# A nanobody against chlorocatechol 1,2-dioxygenase

A phenylalanine sits on a loop of the target, bacterial chlorocatechol 1,2-dioxygenase, with several glutamates nearby. A nanobody is modelled against this site and altered by amino acid replacements. All structures and outcomes here are computed predictions, not measurements.

Target sequence: MANRAETVIGEIVKAVREVLKRHDVTFEEYRAGVGFLMQYAKAPEYEIPLVCDLWFNATITDNEMNHRKGSVTNVEGPYFLESIPTITDRIKTRGDGGEELIIEGKVVDLAGKPVEGAELYIWHSDHEGEYSGFNPEISPDFYRGKKIIDSTGAFSIRTVVPVPYMIPHQGPSGKMLELMGRHPWRPAHVHFKVRAPGFLEHTTQAYFAGEKWVDSDCVEAVRPALVHKLQERGGVKVLKKDFVLDPA

Starting nanobody: QVQLVESGGGLVQAGGSLRLSCAASGFTNYVWRMEWYRQAPGKEREGRERIAVIGHGTRYADSVKGRFTISRDNAKNTVYLQMNSLKPEDTAVYYCNVKVKTSLTDLESYWGQGTQVTVSA

The two are predicted to dock like this:
Amino acid sequence: MANRAETVIGEIVKAVREVLKRHDVTFEEYRAGVGFLMQYAKAPEYEIPLVCDLWFNATITDNEMNHRKGSVTNVEGPYFLESIPTITDRIKTRGDGGEELIIEGKVVDLAGKPVEGAELYIWHSDHEGEYSGFNPEISPDFYRGKKIIDSTGAFSIRTVVPVPYMIPHQGPSGKMLELMGRHPWRPAHVHFKVRAPGFLEHTTQAYFAGEKWVDSDCVEAVRPALVHKLQERGGVKVLKKDFVLDPA
Amino acid sequence: QVQLVESGGGLVQAGGSLRLSCAASGFTNYVWRMEWYRQAPGKEREGRERIAVIGHGTRYADSVKGRFTISRDNAKNTVYLQMNSLKPEDTAVYYCNVKVKTSLTDLESYWGQGTQVTVSA
């Protein structure tokens, strides 16, 4: 009886062999591919996680939905920080650009009951496409916040609209994208994580209808349920997003 | 060994144009962002103004929008600043700055030696 690793890895190898046969891959092409993999040995440490995220991470988060009935999961990405400010109604911004955004909704269970005490983590890039804590010019206190959900389940958080940005693309992962005729842009998005005792941790993103790159995300993480039409209230953009948590 | 070499500065009459170049070499890690700064006469180093940036797109200081254009040639690791419709108040030492990511959390900053631009009335 084959173990889990033997079964999954063996099937991956078989699938790769089939592709190599079908396309009549030459020895010269094989050696070039080995040389390409060896570039990662000289690359910054983030390049291997990056290429895995480009190809496989969204598939894994899709698989999580096989075991969930609540809100749609999505990739976390590499910029989550555990230790961030607890906020009441606004995410700290530098005030040097960016269009105002209100993010509002509710955190509820499968029955629609508020999940009091849930921790809602929000993070996104600034108006230049940079993440705080990953650019030393930007304190990790900015563009991030943790909201503690009260008995109503409701939240309303002010911030700024994030912009599209490029993943790291001058290393081997970016060169692979270029060879395939793909671009390194991610559409504008907001990241979310929700934690609550008795519930599965929920990690997801929100994307904006009509925004650039939404239909050609380089990470291929965009899912229809996660594309939101921004509303306006008094000239301010509003993202309405609810979170329905699954029991642990 | 990391080296940044600026060129293209000089003396020009008001209304004229100059093109600055900054060639970057010796990086073992990948260039994340390139920027141009200027330091006006009599200003201290802390008074440098970031006038243009190229990274996830281009951005400009209000003082140069519509007149200056930043661009890069990735094959040559070179950043350019096209300066049109120059004014006497553009007189400054212009510095390029290159930011290199060595990990997701580490961003190293490198400065060139500066190139003088003088705009006569």

Residues are numbered sequentially along each chain, not by an antibody scheme. Every replacement is in the nanobody, and each variant is built from and compared with the best design so far.

## 1. Variant T105N

Problem: In CDR3, Thr105 becomes asparagine. How does the design fare?

Solution: Predicted affinity decreases. Thr105 rests against the target's Phe134, whereas the variant cannot be placed reliably. A larger, more polar amide may suit this aromatic neighbour poorly.

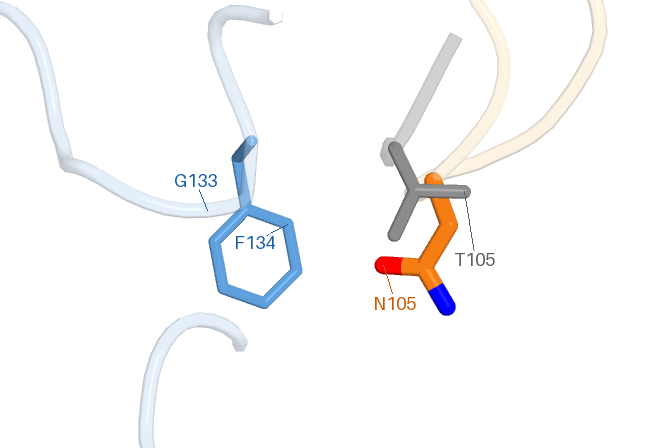
T105N near target Gly133 and Phe134, with the old side chain gray, the new one orange and target residues blue. Throughout, dashed lines are the polar contacts of just the one model drawn; the discussion ignores those that don't recur across predictions.

## 2. Variant L104E

Problem: What follows when Leu104 in CDR3 becomes glutamate?

Solution: Predicted affinity falls. Leucine lies against the target's Tyr46 and Phe134, and with glutamate the binding mode is uncertain. Burying a charge between aromatic rings is probably costly.

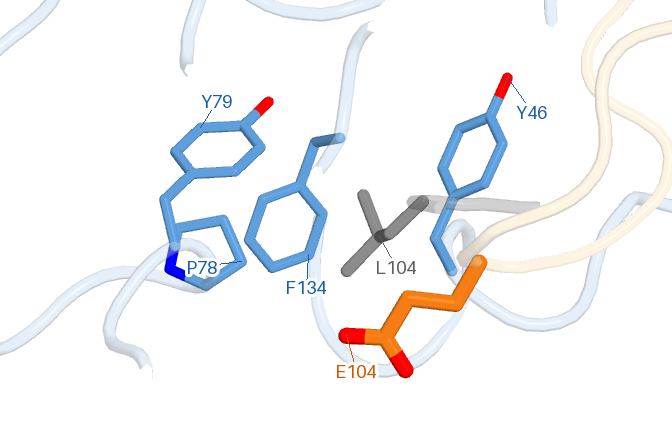
L104E with target Tyr46, Pro78, Tyr79 and Phe134.

## 3. Variant V31E+S103W

Problem: What happens with glutamate at CDR1 position 31 and tryptophan at CDR3 position 103?

Solution: The pair lowers predicted affinity and leaves no dependable model. Originally, Val31 makes a backbone hydrogen bond to target Gln170, and Ser103 grazes target Tyr46. The added charge, the added bulk or both could be responsible.

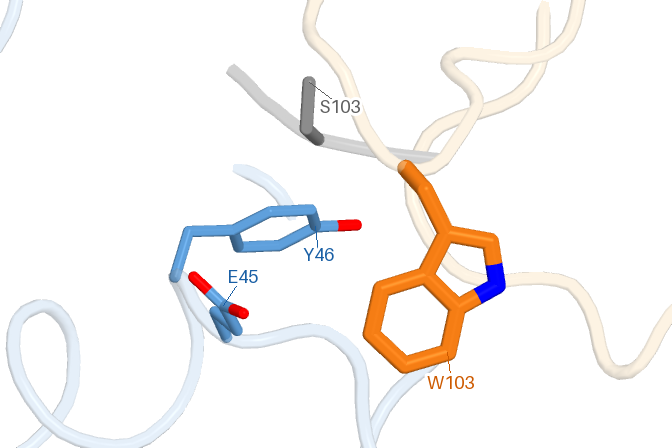
S103W, laid onto the earlier design's pose, beside target Glu45 and Tyr46.

## 4. Variant Y30I

Problem: How does isoleucine compare with Tyr30 in CDR1?

Solution: Predicted affinity decreases. Tyrosine spans the target's Pro44, Gln170, Gly171 and Pro172, while the isoleucine variant has no clear placement. A branched chain may cover this surface less well than a flat ring.

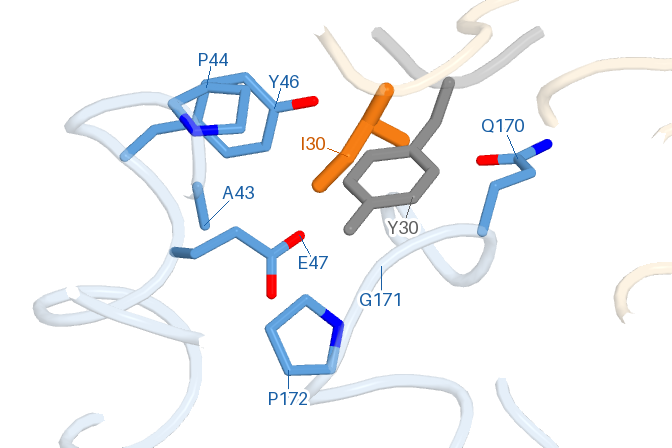
Y30I with target residues including Pro44, Gln170, Gly171 and Pro172.

## 5. Variant G55I

Problem: What is the effect of turning Gly55 in CDR2 into isoleucine?

Solution: Predicted affinity drops, and the complex becomes uncertain. Glycine only brushes target Met166. Isoleucine may crowd the loop or restrict a backbone shape that glycine allows.

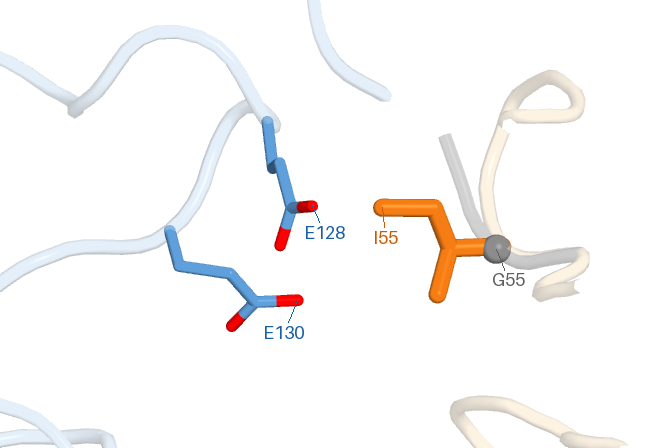
G55I, laid onto the earlier design's pose, near target Glu128 and Glu130.

## 6. Variant N29F

Problem: Asn29 in CDR1 becomes phenylalanine. What results?

Solution: The replacement decreases predicted affinity. Asn29 has no consistent partner on the target and the variant's position is unresolved, so contacts offer no explanation. The starting design is kept.

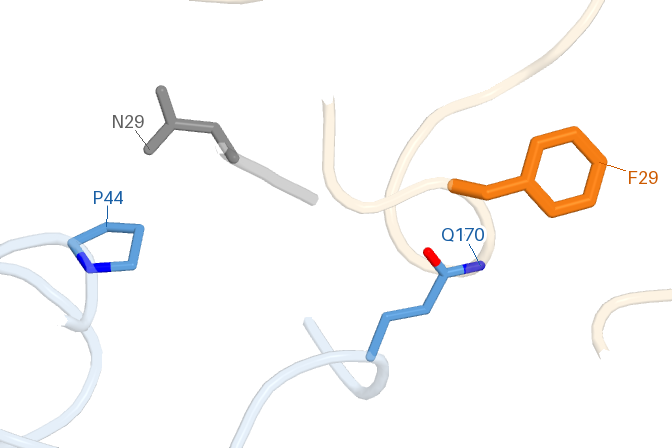
N29F, laid onto the earlier design's pose, near target Pro44 and Gln170.

## 7. Variant K101Y+S103R

Problem: How does CDR3 respond to tyrosine at 101 and arginine at 103?

Solution: Predicted affinity declines. Lys101 starts out hydrogen-bonded to the backbone of target Phe134, with Ser103 just reaching target Tyr46. Tyrosine lacks lysine's charged tip and arginine adds bulk, but the variant's model is unreliable and their effects cannot be separated.

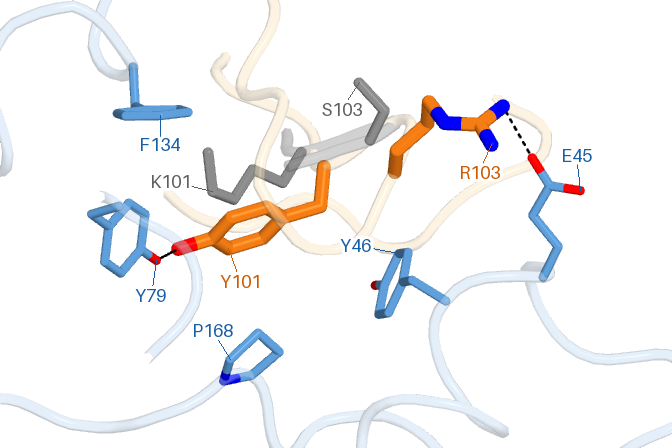
K101Y+S103R with target Glu45, Tyr46, Tyr79, Phe134 and Pro168.

## 8. Variant T102V

Problem: What does valine do in place of Thr102 in CDR3?

Solution: Predicted affinity increases greatly, making this the best design so far. Swapping a hydroxyl for a methyl merely moves a faint contact from target Pro44 to Tyr46.

More changes elsewhere. The nanobody's Trp32 gains contact with target Ile167, and its Arg33 settles against target Glu130, trading a salt bridge with Glu137 for one with Glu128. Nanobody Lys101 and Leu104 lose their links to target Phe134. The benefit may be indirect, arising from how the loops sit.

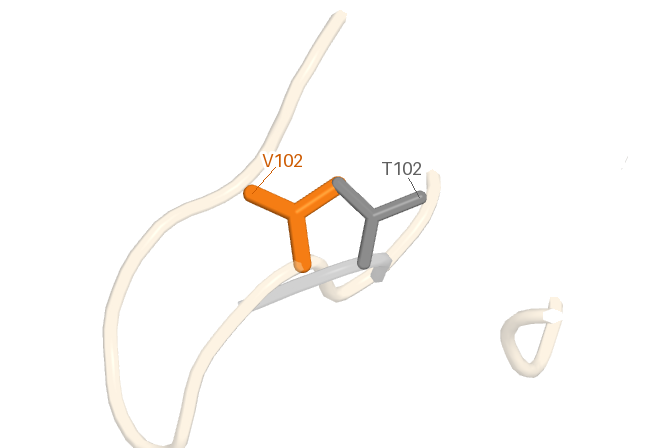
T102V, with no target residue close enough to be drawn.

## 9. Variant T105Y

Problem: What if Thr105 in CDR3 becomes tyrosine?

Solution: Predicted affinity decreases sharply, and no trustworthy complex emerges. Threonine now nestles among the target's Pro78, Tyr79 and Phe134, a space probably too tight for another ring.

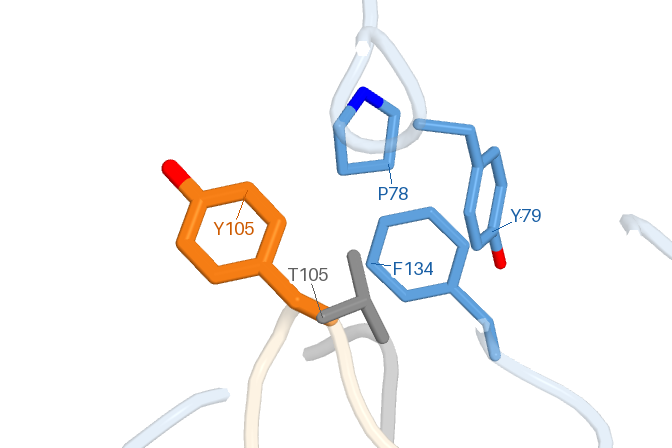
T105Y with target Pro78, Tyr79 and Phe134.

## 10. Variant I51V+S109V

Problem: How do valines at CDR2 position 51 and CDR3 position 109 affect the design?

Solution: Predicted affinity increases, and both are carried forward. Position 51 has no regular target contact before or after. Ser109 hydrogen-bonds to target Glu137, whereas Val109 lies against Pro136 and Glu137, and the nanobody's Asn97 picks up a hydrogen bond to that glutamate. Nonpolar contact with the proline plausibly helps, though neither replacement is tested alone.

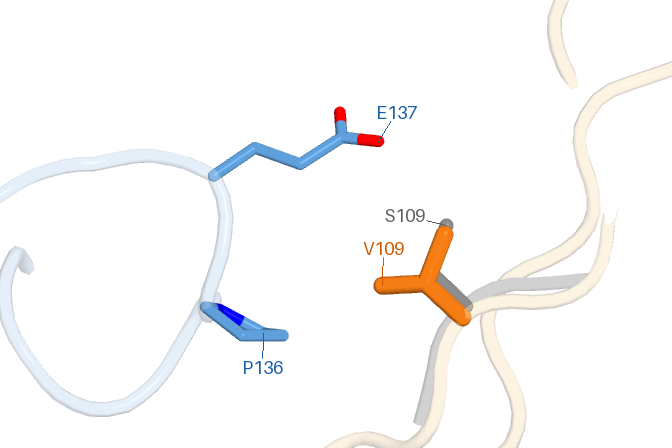
S109V with target Pro136 and Glu137.

## 11. Variant K99L+L107V

Problem: In CDR3, Lys99 becomes leucine and Leu107 becomes valine. What is the outcome?

Solution: Predicted affinity goes down. Lys99 contacts target Asn135 and forms a salt bridge with Glu137, while leucine only skims Asn135. Val107 preserves Leu107's backbone hydrogen bond with target Phe134 and its contact with Asn135.

The nanobody also loses Asn97's bond to target Glu137 and Lys101's contact with target Pro168. The missing salt bridge is a likely cause, but the pair does not isolate it.

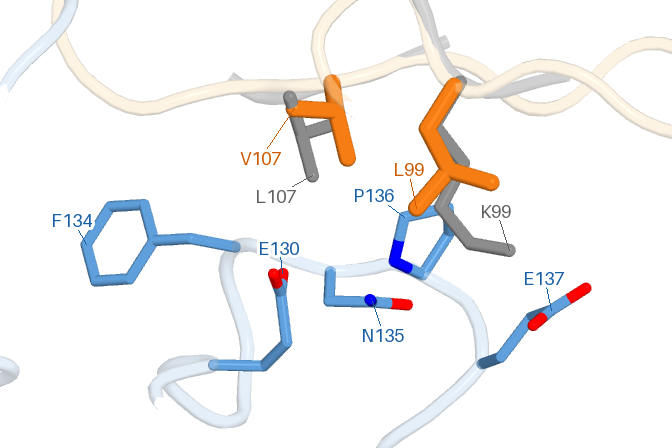
K99L+L107V with target Glu130, Phe134, Asn135, Pro136 and Glu137.

## 12. Variant V109I

Problem: How does isoleucine compare with Val109 in CDR3?

Solution: Predicted affinity holds about steady, so valine stays. Both branched side chains cover target Pro136 and Glu137. Nanobody Asn97 loses its bond to Glu137 and Lys99 its contact with target Asn135, suggesting that neither interaction is essential.

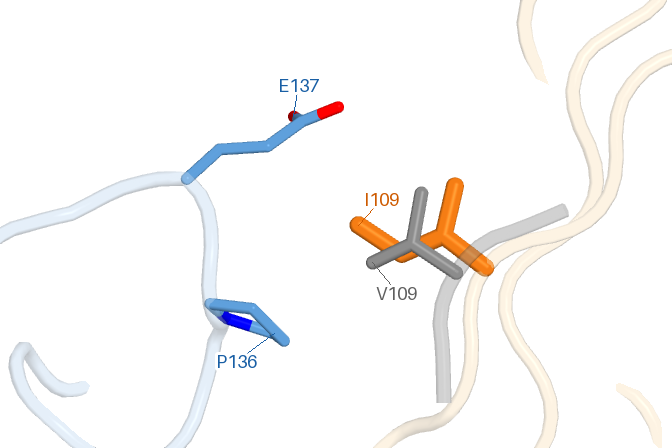
V109I with target Pro136 and Glu137.

## 13. Variant Y30H

Problem: What happens when histidine replaces Tyr30 in CDR1?

Solution: Predicted affinity is essentially unchanged, and tyrosine is retained. Here tyrosine touches target Tyr46 and Gln170, while histidine keeps only Gln170. Given the decrease with isoleucine in an earlier design, a flat ring may be what matters.

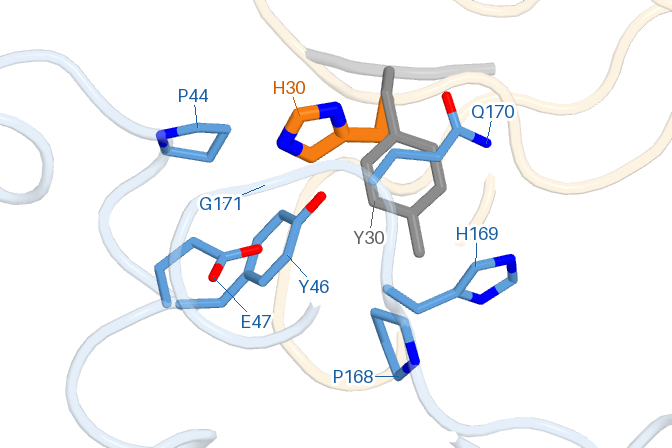
Y30H with target residues including Pro44, Tyr46 and Gln170.

## 14. Variant T28A

Problem: What does shortening Thr28 in CDR1 to alanine do?

Solution: There is little change in predicted affinity, and the replacement is not kept. Both residues make only glancing contact with target Pro44, so threonine's extra atoms seem to contribute little.

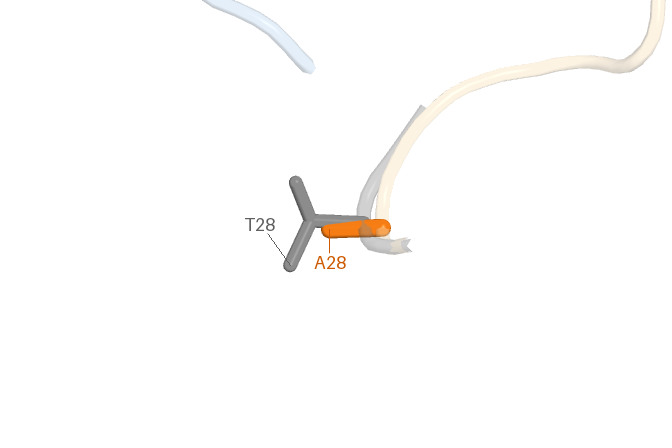
T28A, with no target residue near enough to be drawn.

## 15. Variant T105S

Problem: How does the design fare with serine in place of Thr105 in CDR3?

Solution: Predicted affinity increases, and serine joins the best design so far. It meets the same target residues, Pro78, Tyr79 and Phe134, so the contacts alone do not explain the gain. Since the larger asparagine and tyrosine both fare worse than threonine, shedding a methyl may ease a tight fit.

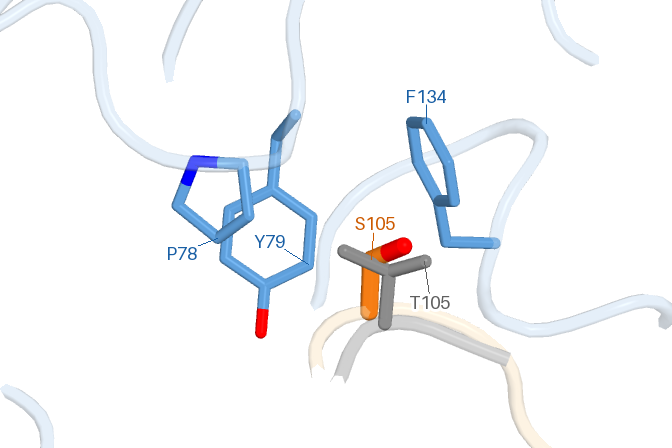
T105S with target Pro78, Tyr79 and Phe134.

## 16. Variant V31E+V53F

Problem: What results from glutamate at CDR1 position 31 and phenylalanine at CDR2 position 53?

Solution: Predicted affinity decreases steeply, leaving the binding mode in doubt. Val31 lightly touches target Gln170, and Val53 lightly touches target Glu128. Both variants containing V31E fare worse, perhaps because the site is acidic, but each also adds a large ring that could be the cause.

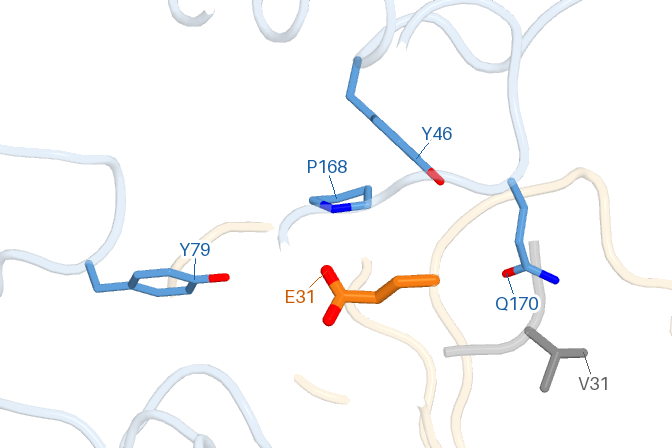
V31E, laid onto the earlier design's pose, with target Tyr46, Tyr79, Pro168 and Gln170.

## 17. Variant N97T+L107H

Problem: In CDR3, Asn97 becomes threonine and Leu107 becomes histidine. What follows?

Solution: Predicted affinity falls substantially. Thr97 lacks asparagine's hydrogen bond to target Glu137. His107 contacts target Asn135 and Pro136 but loses leucine's backbone hydrogen bond with Phe134.

The nanobody also shifts. Its Tyr30 leaves target Pro44 and Gly171 for Pro168, its Trp32 leaves target Ile167 and leans on Glu130, and its Lys101 bonds to the backbone of target Phe134. Because V109I sheds the Asn97 bond at little cost, L107H is the likelier cause, though it is not tested alone.

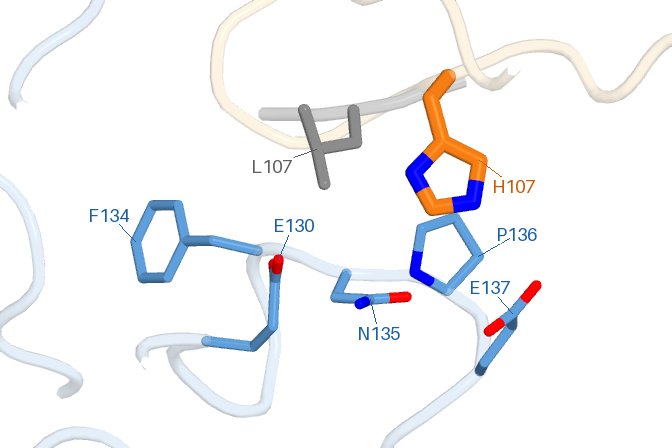
L107H with target Glu130, Phe134, Asn135, Pro136 and Glu137.

## The resulting design

The best design overall is variant 15, carrying I51V+T102V+S105's replacement T105S+S109V relative to the start. Its interface is modelled with confidence, and its predicted affinity is far higher than the starting nanobody's.

Final nanobody: QVQLVESGGGLVQAGGSLRLSCAASGFTNYVWRMEWYRQAPGKEREGRERVAVIGHGTRYADSVKGRFTISRDNAKNTVYLQMNSLKPEDTAVYYCNVKVKVSLSDLEVYWGQGTQVTVSA

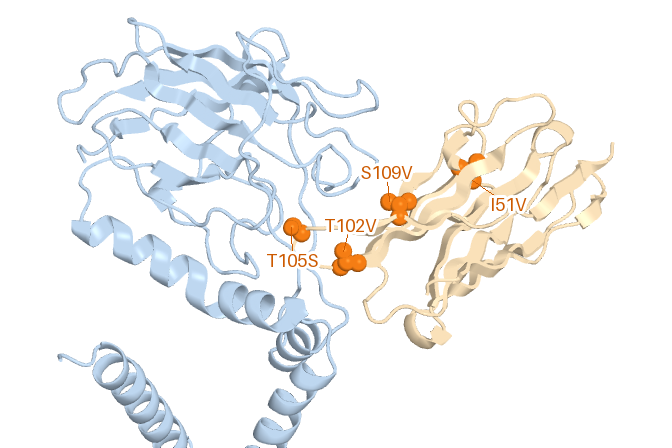
The final complex, with the target pale blue, the nanobody pale orange and side chains that differ from the start as orange spheres.

## What this target wants from a binder

The predictions favor positive charge facing the target's glutamates: nanobody Arg33, Arg50 and Arg59 pair with Glu128, Arg33 also with Glu130, and Lys99 with Glu137. Nanobody Trp32 and His56 add ring contacts and hydrogen bonds around target residues 129–130 and 165–168. Of these six positions, only 99 is varied.

In CDR3, the models favor valine at 102, nonpolar leucine at 104 near target Tyr46, a small serine at 105 beside target Phe134, and valine or isoleucine at 109 over target Pro136. Position 107 appears to need a residue that preserves its backbone bond with Phe134. In CDR1, position 30 suits a flat ring against target Gln170.

The predictions disfavor glutamate at 104, side chains larger than threonine at 105, isoleucine at 30 or 55, and phenylalanine at 29. Glutamate at 31, bulk at 53 or 103, and loss of Lys99 or Lys101 also look risky, although that evidence comes only from paired replacements.